The binder covers a mixed surface on dTDP-4-dehydrorhamnose reductase from Leptospira. One part is the edge of a strand, T45 to Q48, with the loop Q40 to I44 leading into it. The other is a helix carrying N56, K59, I60, S63 and V64. K29 adds a positive charge beside them. Everything below, structures and rankings alike, is computed; nothing has been measured, and whether any of these designs binds is unknown.

Target sequence: MKDESVLITGASGLLGHYLCSFFKERNFKVTGISYGHSIQILGITEIQCDLNDHANFTKIVESVKPKYILHCAGLTNVDECEKNEVLATRIHVETSGLIAELSRTLSIKMIHISTDHLWDGSIANVTEDTPVSPLNVYGRTKWNAEVAVQKRNPDALIVRTNFFGVGLPWRKSFSDWIVGTLETGNVLNAFQDVYFTPISIPLLAELLLDSIEKNLFGIYHIVGRDRISKFEFAFKLAKVFGLSQELIHPIPYKNANLVAKRPMDMSLSVEKIERALQKKMPSLDQSLFSIRG

The binder is a 78-residue minibinder, and it is the first working design.

Starting binder sequence: MRERIEIPREELDRMTPEDKAELRAFQEARGGEAPDVVFNPSPGFKLTQIVELPDGRTVTFTKTFENNTLVIDIVTED

Predicted structure:
């Protein structure tokens, strides 16, 4: 694994940026693909490229000749996807399909980062075998991206996840929003009845490397082992970070005025990945302590 | 210390394999890399690398293609 070449898309995003440093620290030769923001990471090669420019991206991949591509780029704002389905399809489906074709043709191991937004939220702890039923454009286009990847490269690893971590100067995270709101003394309204299984970015990075080392392929849910509400997440984060829990107010989802409908339960089963790696997925506490500093 | 190389598209297109090898060696001597795409960049191309030398100095490479010209900017800081 050491001295092997890895190309990471979405290098200016939360996960991609962290992965660039993570793999560099483990002696991989890292190429980060970014757009707009310099990632400023010592010892990596950063190349700016609009992934919709398929000819340019292809030229870059052929020049770099990576052994691994971690595809983290995407339009992650669920409401923006709802407003811009054509763009969401282009970014998610067409680009992922290109990467899958290139990876198959050039014998590159592709790791595709997907989502927990693939179901209608009626079933907790869904498995990799549960038929998808997306509620919104984000979920639909992320599912169509998985289909495109599987069709073009059946050896790809597809990881469905929901991650959090410390943000970047140009990109605030969900946890940064919580911390910032509480530090300024403002009330934080958090859904008491919307559930998920979050994992921290540092622990997700470790599990992605484990999955690559085991040469896993196909679909895996890689998330934390604890199913919690958005309110419970904010409440626990505040406690771990020494912030006021009194400013966090539970609200029901029915009071929300969101552009895109959200599934009320996005929790994923971790049984498949735990069998494959012979290890337990992180608890919420483990994830929170990994980002507390 | 700053070093700057500018190569218009016309000159870049005329570079022989030996010319490219010399430019690649110049960058490698300063800790940098020059993947093949540097010699056939698309408009808006930008590649950056930050390298720490064995003596603790930092070298920053910025390679851009703007105004039909490849620019290689190398900054070495104590």
């Amino acid at each position: 694994m050491k001295d092997e070449s890895v190309l990471i898309t979405g290098a200016s995003g939360l996960l991609g940026h962290y992965l660039c440093s993570f793999f560099k620290e483990r002696n991989f030769k890292v190429t980060g693909i970014s757009y707009g923001h310099s990632i400023q990471i010592l010892g990596i090669t950063e190349i700016q490229c609009d992934l919709n420019d398929h000819a340019n991206f292809t030229k870059i991949v052929e020049s770099v000749k990576p052994k691994y591509i971690l595809h983290c780029a995407g339009l992650t704002n669920v409401d923006e996807c709802e407003k811009n389905e054509v763009l969401a399809t282009r970014i998610h489906v067409e680009t992922s399909g290109l990467i899958a074709e290139l990876s198959r043709t050039l014998s590159i191991k592709m790791i595709h980062i997907s989502t927990d937004h693939l179901w209608d939220g009626s079933i907790a702890n869904v498995t990799e075998d549960t038929p998808v039923s997306p509620l919104n454009v984000y979920g639909r286009t992320k599912w169509n991206a998985e289909v495109a990847v599987q069709k073009r490269n059946p050896d790809a690893l597809i990881v469905r996840t929901n991650f959090f971590g410390v943000g970047l100067p140009w990109r605030k995270s969900f946890s940064d929003w919580i911390v910032g709101t509480l530090e300024t003394g403002n009330v934080l309204n958090a859904f008491q009845d919307v559930y998920f299984t979050p994992i921290s970015i540092p622990l997700l990075a470790e599990l992605l490397l484990d999955s690559i080392e085991k040469n896993l392929f196909g679909i895996y849910h890689i998330v934390g082992r604890d199913r919690i509400s958005k309110f419970e997440f904010a409440f626990k984060l505040a406690k771990v970070f020494g912030l006021s829990q009194e400013l966090i107010h539970p609200i029901p989802y029915k009071n929300a005025n969101l552009v895109a409908k959200r599934p009320m339960d996005m929790s994923l089963s971790v049984e498949k990945i735990e069998r494959a790696l012979q290890k337990k997925m992180p608890s919420l506490d483990q994830s929170l302590f990994s980002i507390r500093g | 210390m700053r070093e700057r190389i500018e190569i218009p598209r016309e000159e870049l297109d005329r570079m022989t394999p030996e010319d490219k090898a010399e430019l690649r060696a110049f960058q490698e001597a300063r800790g940098g890399e020059a993947p093949d795409v540097v010699f056939n960049p698309s408009p808006g191309f930008k590649l950056t690398q930050i390298v720490e030398l064995p003596d603790g100095r930092t070298v920053t490479f910025t390679k851009t293609f703007e105004n039909n010209t490849l620019v290689i900017d190398i900054v070495t800081e104590d």

In its predicted pose, the binder's second strand (K46 to E52) lies along the target's strand edge. Backbone hydrogen bonds link K46 to the target's Q48, T48 to the target's E46, and I50 to the target's G43. L47 packs on T45 and I47, I50 on Q40 and L42, and E52 on L42. The loop before this strand faces the helix: the backbones of D36 and V37 bond to S63, that of N40 bonds to K59, and S42 hydrogen-bonds to N56 and K59. E33 forms a salt bridge with K29.

## Trial 1: K46E and V51T

Two substitutions in the binder's second strand, K46E and V51T, go in together. The variant ranks far lower, and the working design stays as it is.

The contacts do not explain the drop. E46 keeps the lysine's backbone pairing with the target's Q48 and still packs on it, while residue 51 only grazes L42 before and after. The plainest chemical change is the reversal of charge at 46, which may be unwelcome here, but V51T could share the blame.

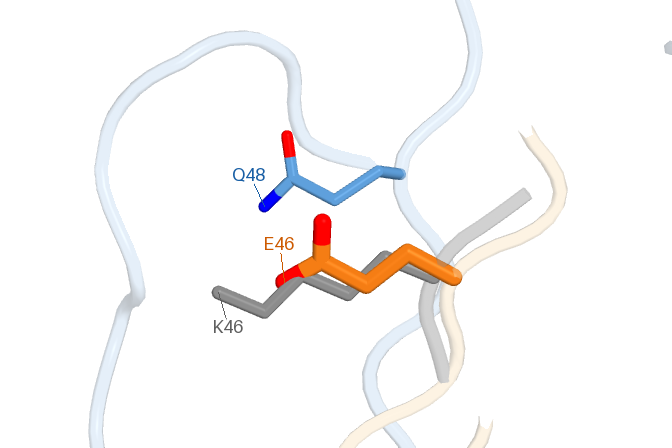
Close-up of K46E beside the target's Q48, with the old side chain in gray, the new one in orange and the target in blue. The close-ups each come from a single predicted structure, whose polar contacts are dashed; only those that persist from model to model count as bonds in the text.

## Trial 2: D36S and L47D

This trial pairs D36S, in the loop facing the helix, with L47D, in the strand. The result ranks far lower and is not carried forward.

In the working design, D36 bonds to S63 through its backbone, and L47 packs on T45 and I47. The variant has no reliable predicted pose, so its new contacts cannot be read. A likely reason is that L47D puts a negative charge where a nonpolar side chain had been packing. The part played by D36S remains open.

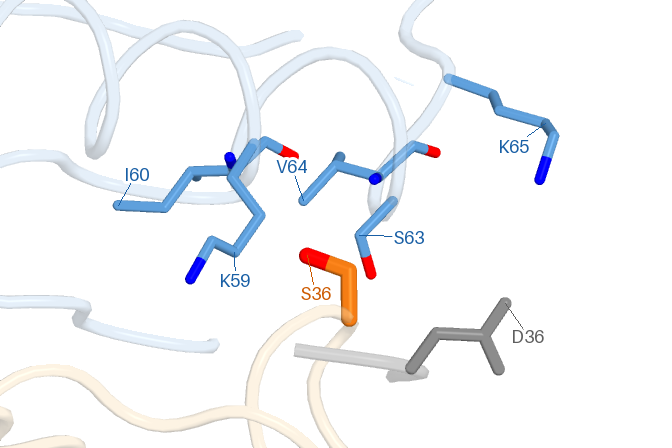
Close-up of D36S, with the variant laid onto the earlier design's pose, near the target's K59, I60, S63, V64 and K65.

## Trial 3: A34V and S42Y

Both substitutions, A34V and S42Y, fall in the loop before the second strand. Together they rank higher than the working design and replace it.

Residue 34 has no steady contact with the target as alanine or as valine. At 42, the serine's hydrogen bonds to N56 and K59 give way to a different set of contacts: the tyrosine side chain hydrogen-bonds to the backbone of Q48 and packs on N56 and I60. Nearby, E33 now packs on K29 and V37 on S63. The larger aromatic ring probably helps by covering more of the helix, though the two substitutions are not tested apart.

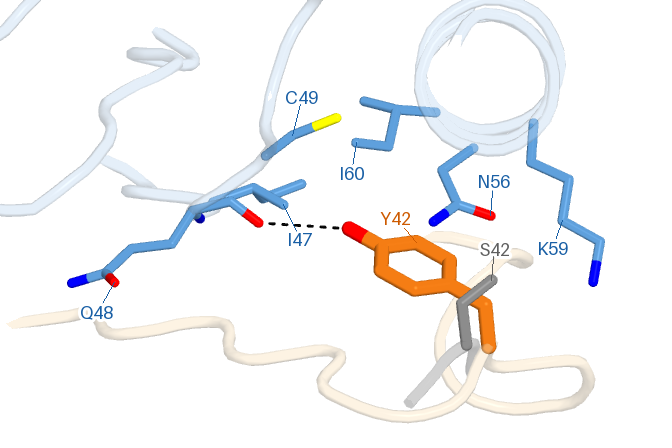
Close-up of S42Y with the target's I47, Q48, C49, N56, K59 and I60.

## Trial 4: P35F and L47M

P35F changes the loop, and L47M swaps one nonpolar strand residue for another. The pair ranks higher and becomes the working design.

P35 only skims S63 and V64, whereas F35 packs on T45 and V64, bridging strand and helix. M47 keeps the leucine's packing on T45 and I47. V37 also packs on K59 now, while E33 no longer packs on K29 and Y42 loses its hydrogen bond to the backbone of Q48. The extra nonpolar surface at 35 is the likeliest source of the predicted gain, but a contribution from M47 cannot be excluded.

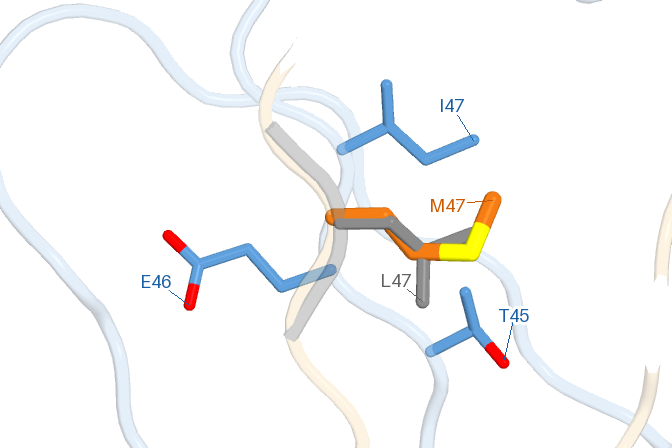
Close-up of L47M with the target's T45, E46 and I47.

## Trial 5: Q27V and K63F

Q27V sits in the binder's second helix and K63F in its third strand. With both in place the design ranks higher, and it is taken forward.

Neither position has a steady contact with the target, before or after. The one listed gain is elsewhere: Y42 again hydrogen-bonds to the backbone of Q48. Both substitutions exchange a polar or charged side chain for a nonpolar one, so they may act within the binder itself, but the contacts cannot confirm this.

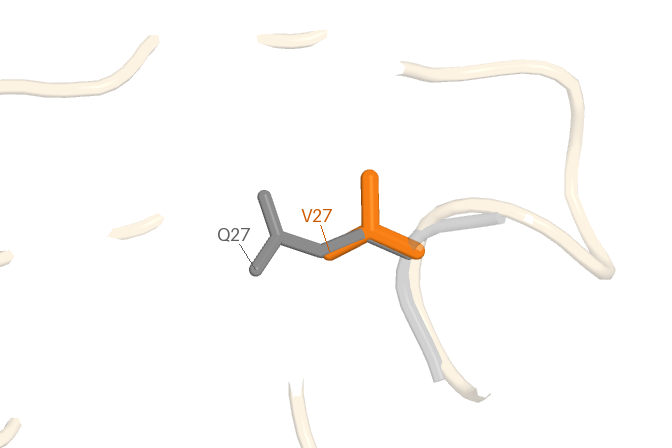
Close-up of Q27V, with no target residue near enough to be drawn.

## Trial 6: F35V and V37T

Here F35V and V37T alter two neighboring parts of the loop. The variant ranks lower, so the working design is kept.

F35 packs on T45, S63 and V64; V35 merely brushes S63. T37 keeps its packing on K59 and its backbone bond to S63, and trades packing on S63 for an added hydrogen bond to it. The smaller side chain at 35 probably costs more than that bond returns, although the trial does not separate the two.

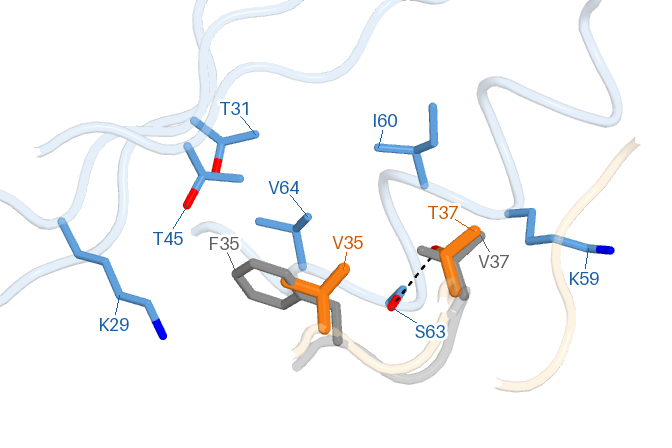
Close-up of F35V and V37T with the target's K29, T31, T45, K59, I60, S63 and V64.

## Trial 7: Y42F and K46R

Y42F removes a hydroxyl group, and K46R exchanges one positive side chain for another. The variant ranks level with the working design, which stays in place.

F42 still packs on N56 and I60 but can no longer hydrogen-bond to the backbone of Q48. R46 keeps the backbone pairing with Q48 and also packs on it. Perhaps the ring at 42 matters more than its hydroxyl; equally, the arginine may be making up for a small loss.

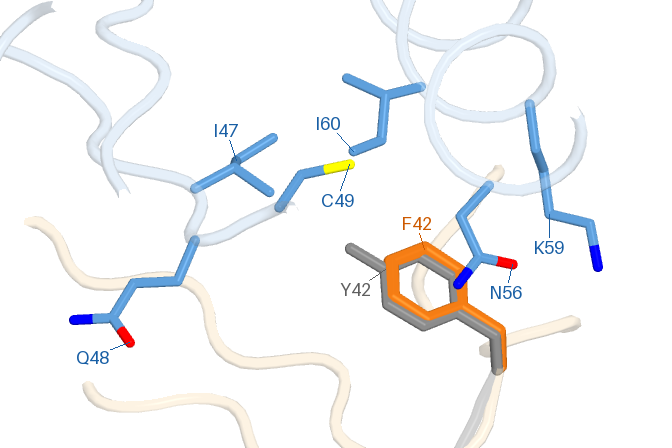
Close-up of Y42F with the target's I47, Q48, C49, N56, K59 and I60.

## Trial 8: F35M and E52N

F35M is in the loop, and E52N is toward the far end of the second strand. This combination ranks far lower and is set aside.

The whole pose shifts. T48 pairs with the target's Q48 and I50 with its E46, so the strands meet in a different alignment. M35 packs on I47, S63 and V64 but not T45, and N52 packs on Q40 and pairs with G43 instead of packing on L42. N40 loses its backbone bond to K59, and Y42 its bond to Q48. The displaced strand plausibly accounts for the fall, but which substitution displaces it is unclear.

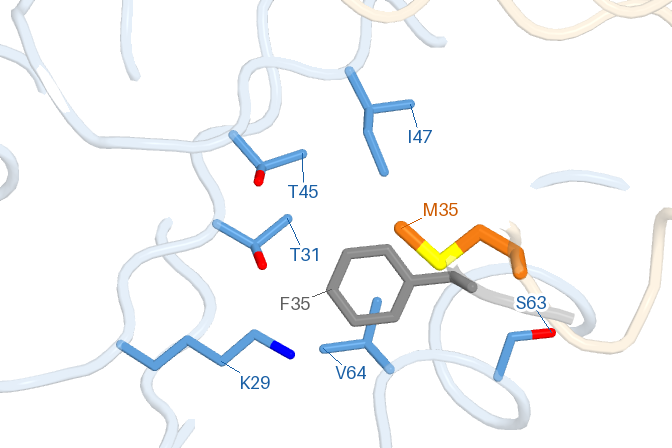
Close-up of F35M with the target's K29, T31, T45, I47, S63 and V64.

## Trial 9: M47H and I50L

Two nonpolar strand residues change, through M47H and I50L. The variant ranks far lower, leaving the working design unchanged.

H47 packs on T45 and I47 just as M47 does. L50 keeps its packing on L42 and its backbone pairing with G43, but loses Q40. In the loop, V37 no longer packs on K59, and N40 loses its backbone bond there. These losses look modest for so large a drop; a more polar side chain at 47 may be part of the cause.

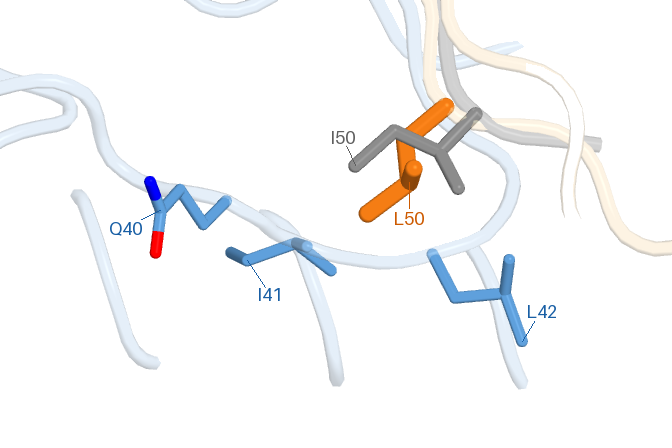
Close-up of I50L with the target's Q40, I41 and L42.

## Trial 10: Q49R and V51T

Q49R and V51T are both in the second strand. The design carrying them ranks far lower and goes no further.

Q49 hydrogen-bonds to T45 and packs on it, while V51 makes only slight contact with L42. The variant yields no dependable pose, so nothing can be said about what replaces these contacts. Q49R brings in a longer, charged side chain, which may not suit the space beside T45, but V51T may also matter.

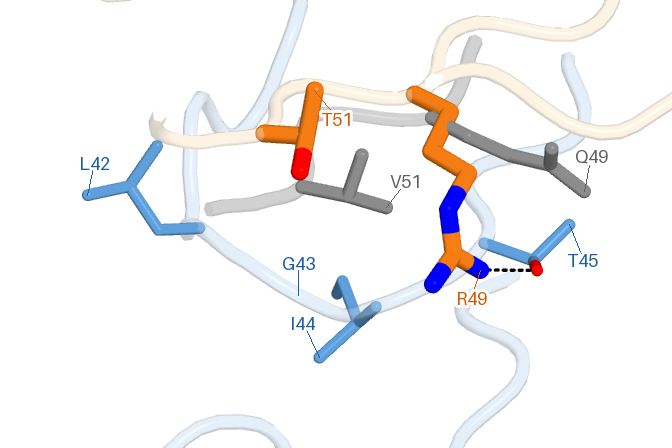
Close-up of Q49R and V51T with the target's L42, G43, I44 and T45.

## Trial 11: E33N and K46Y

E33N takes a negative charge out of the loop, and K46Y takes a positive one out of the strand. Their combination ranks lower, and the working design stands.

E33 forms a salt bridge with K29; N33 has no steady contact with the target. Y46 keeps the backbone pairing with Q48 and adds packing on it, yet Y42 loses its own bond to the Q48 backbone. Loss of the salt bridge is a reasonable explanation, since asparagine has no charge to offer K29, but K46Y is not cleared.

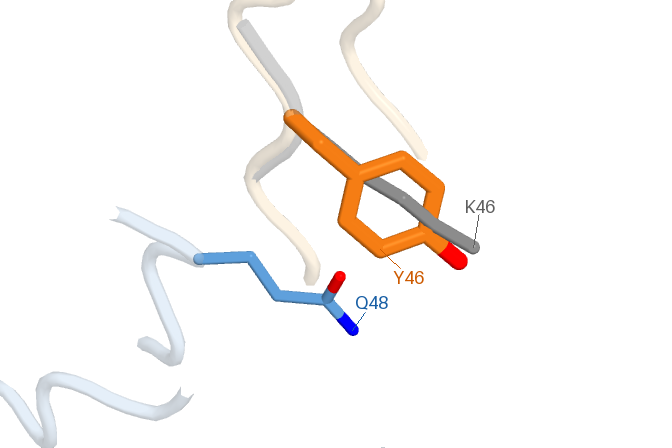
Close-up of K46Y with the target's Q48.

## Trial 12: F35L and K46R

F35L puts a smaller nonpolar side chain in the loop, alongside K46R in the strand. The variant ranks level with the working design and does not replace it.

F35 packs on T45, S63 and V64, while L35 touches those residues and I47 only lightly. R46 again keeps the backbone pairing with Q48 and packs on it. Leucine may retain enough nonpolar character at 35, or the arginine may offset a loss there.

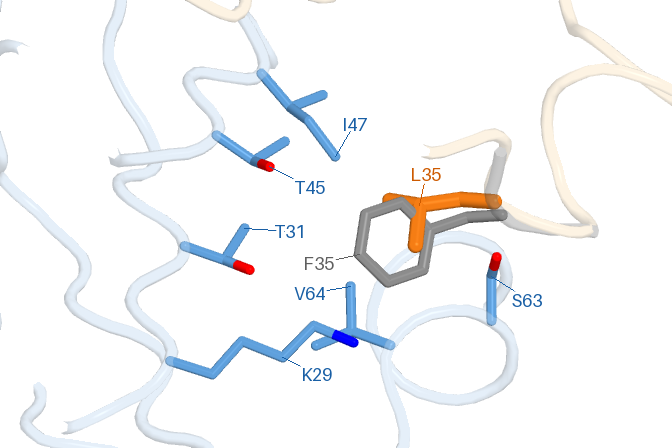
Close-up of F35L with the target's K29, T31, T45, I47, S63 and V64.

## Trial 13: F35H and F45L

F35H places a more polar ring in the loop, and F45L trims a side chain at the start of the strand. Together they rank lower, so neither is kept.

H35 hydrogen-bonds to T45 and packs on it, but gives up S63 and V64. Residue 45 only grazes I47 in either form, and Y42 loses its bond to the Q48 backbone. The new hydrogen bond probably does not repay the lost nonpolar packing against the helix, with some doubt left by F45L.

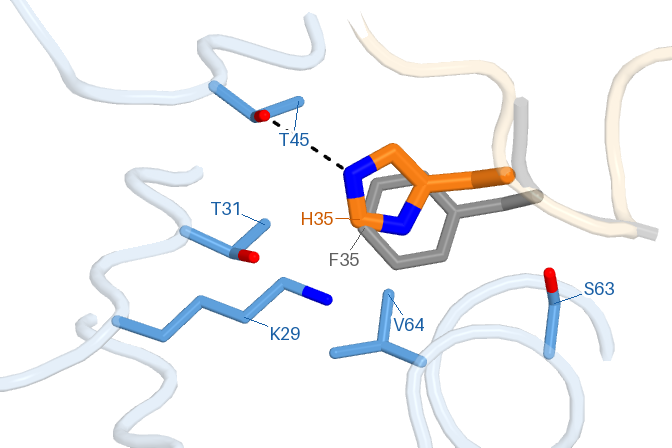
Close-up of F35H with the target's K29, T31, T45, S63 and V64.

## Trial 14: N40V and E52N

N40V is in the loop and E52N in the strand. The variant ranks far lower, and the working design remains.

The pose shifts again, with T48 pairing to the target's Q48. V40 has no steady contact, so the backbone bond to K59 is gone, as is D36's to S63. N52 packs on Q40 as well as L42, and F35 gains I47. Y42 packs on K59 but loses N56 and its bond to Q48. The new packing evidently does not offset the change of pose, whose origin in one substitution or the other is unresolved.

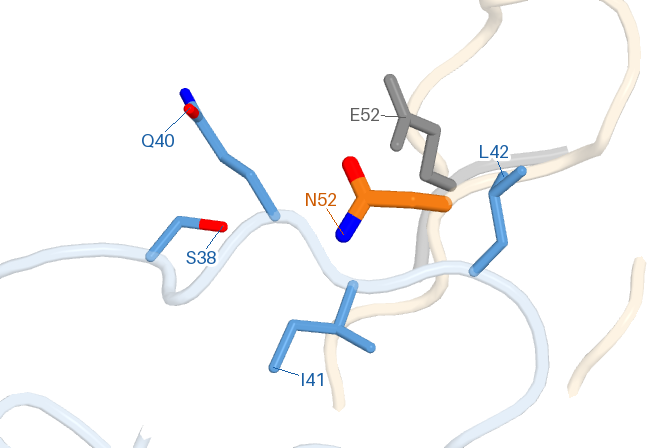
Close-up of E52N, with the old binder laid onto the new pose, near the target's S38, Q40, I41 and L42.

## The best design

The best design overall is the one reached in trial 5. It carries Q27V, A34V, P35F, S42Y, L47M and K63F, and ranks far higher than the starting binder.

Final binder sequence: MRERIEIPREELDRMTPEDKAELRAFVEARGGEVFDVVFNPYPGFKMTQIVELPDGRTVTFTFTFENNTLVIDIVTED

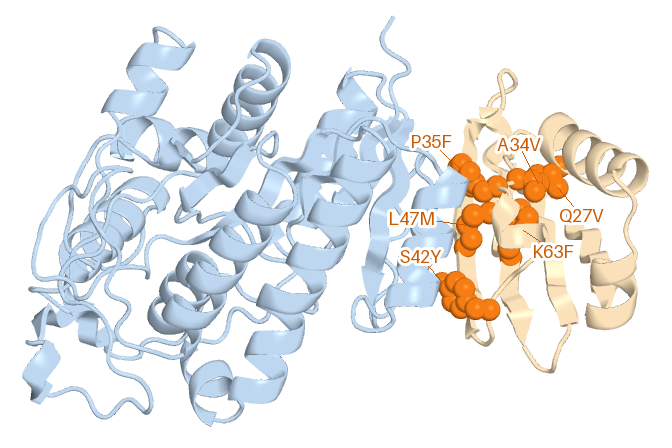
The whole final complex, with the target in pale blue, the binder in pale orange and the side chains that differ from the start as orange spheres.

## What this target wants from a binder

The predictions favor a binder strand paired along the target's E46 to Q48 edge and G43, with a loop reaching over the helix.

In that loop, position 35 favors a sizable nonpolar side chain: phenylalanine, with leucine level beside K46R. Valine, histidine and methionine all rank lower there, each with a partner substitution. Position 42 favors an aromatic ring over N56 and I60. A negative charge at 33 suits K29, and the backbone bonds from 36, 37 and 40 to S63 and K59 are worth preserving.

In the strand, position 47 favors leucine or methionine against T45 and I47; aspartate and histidine there both accompany large drops. Position 46 accepts lysine or arginine, while glutamate and tyrosine appear only in lower-ranked variants. Glutamine at 49, isoleucine at 50, valine at 51 and glutamate at 52 are the safer choices, though every change tried at these positions came with another. The two trials with E52N both shift the pose, and both with V51T rank far lower.

What to avoid, then, is charge at 47, a negative charge at 46, and anything that disturbs the strand pairing. An added hydrogen bond is no sure compensation for lost nonpolar packing.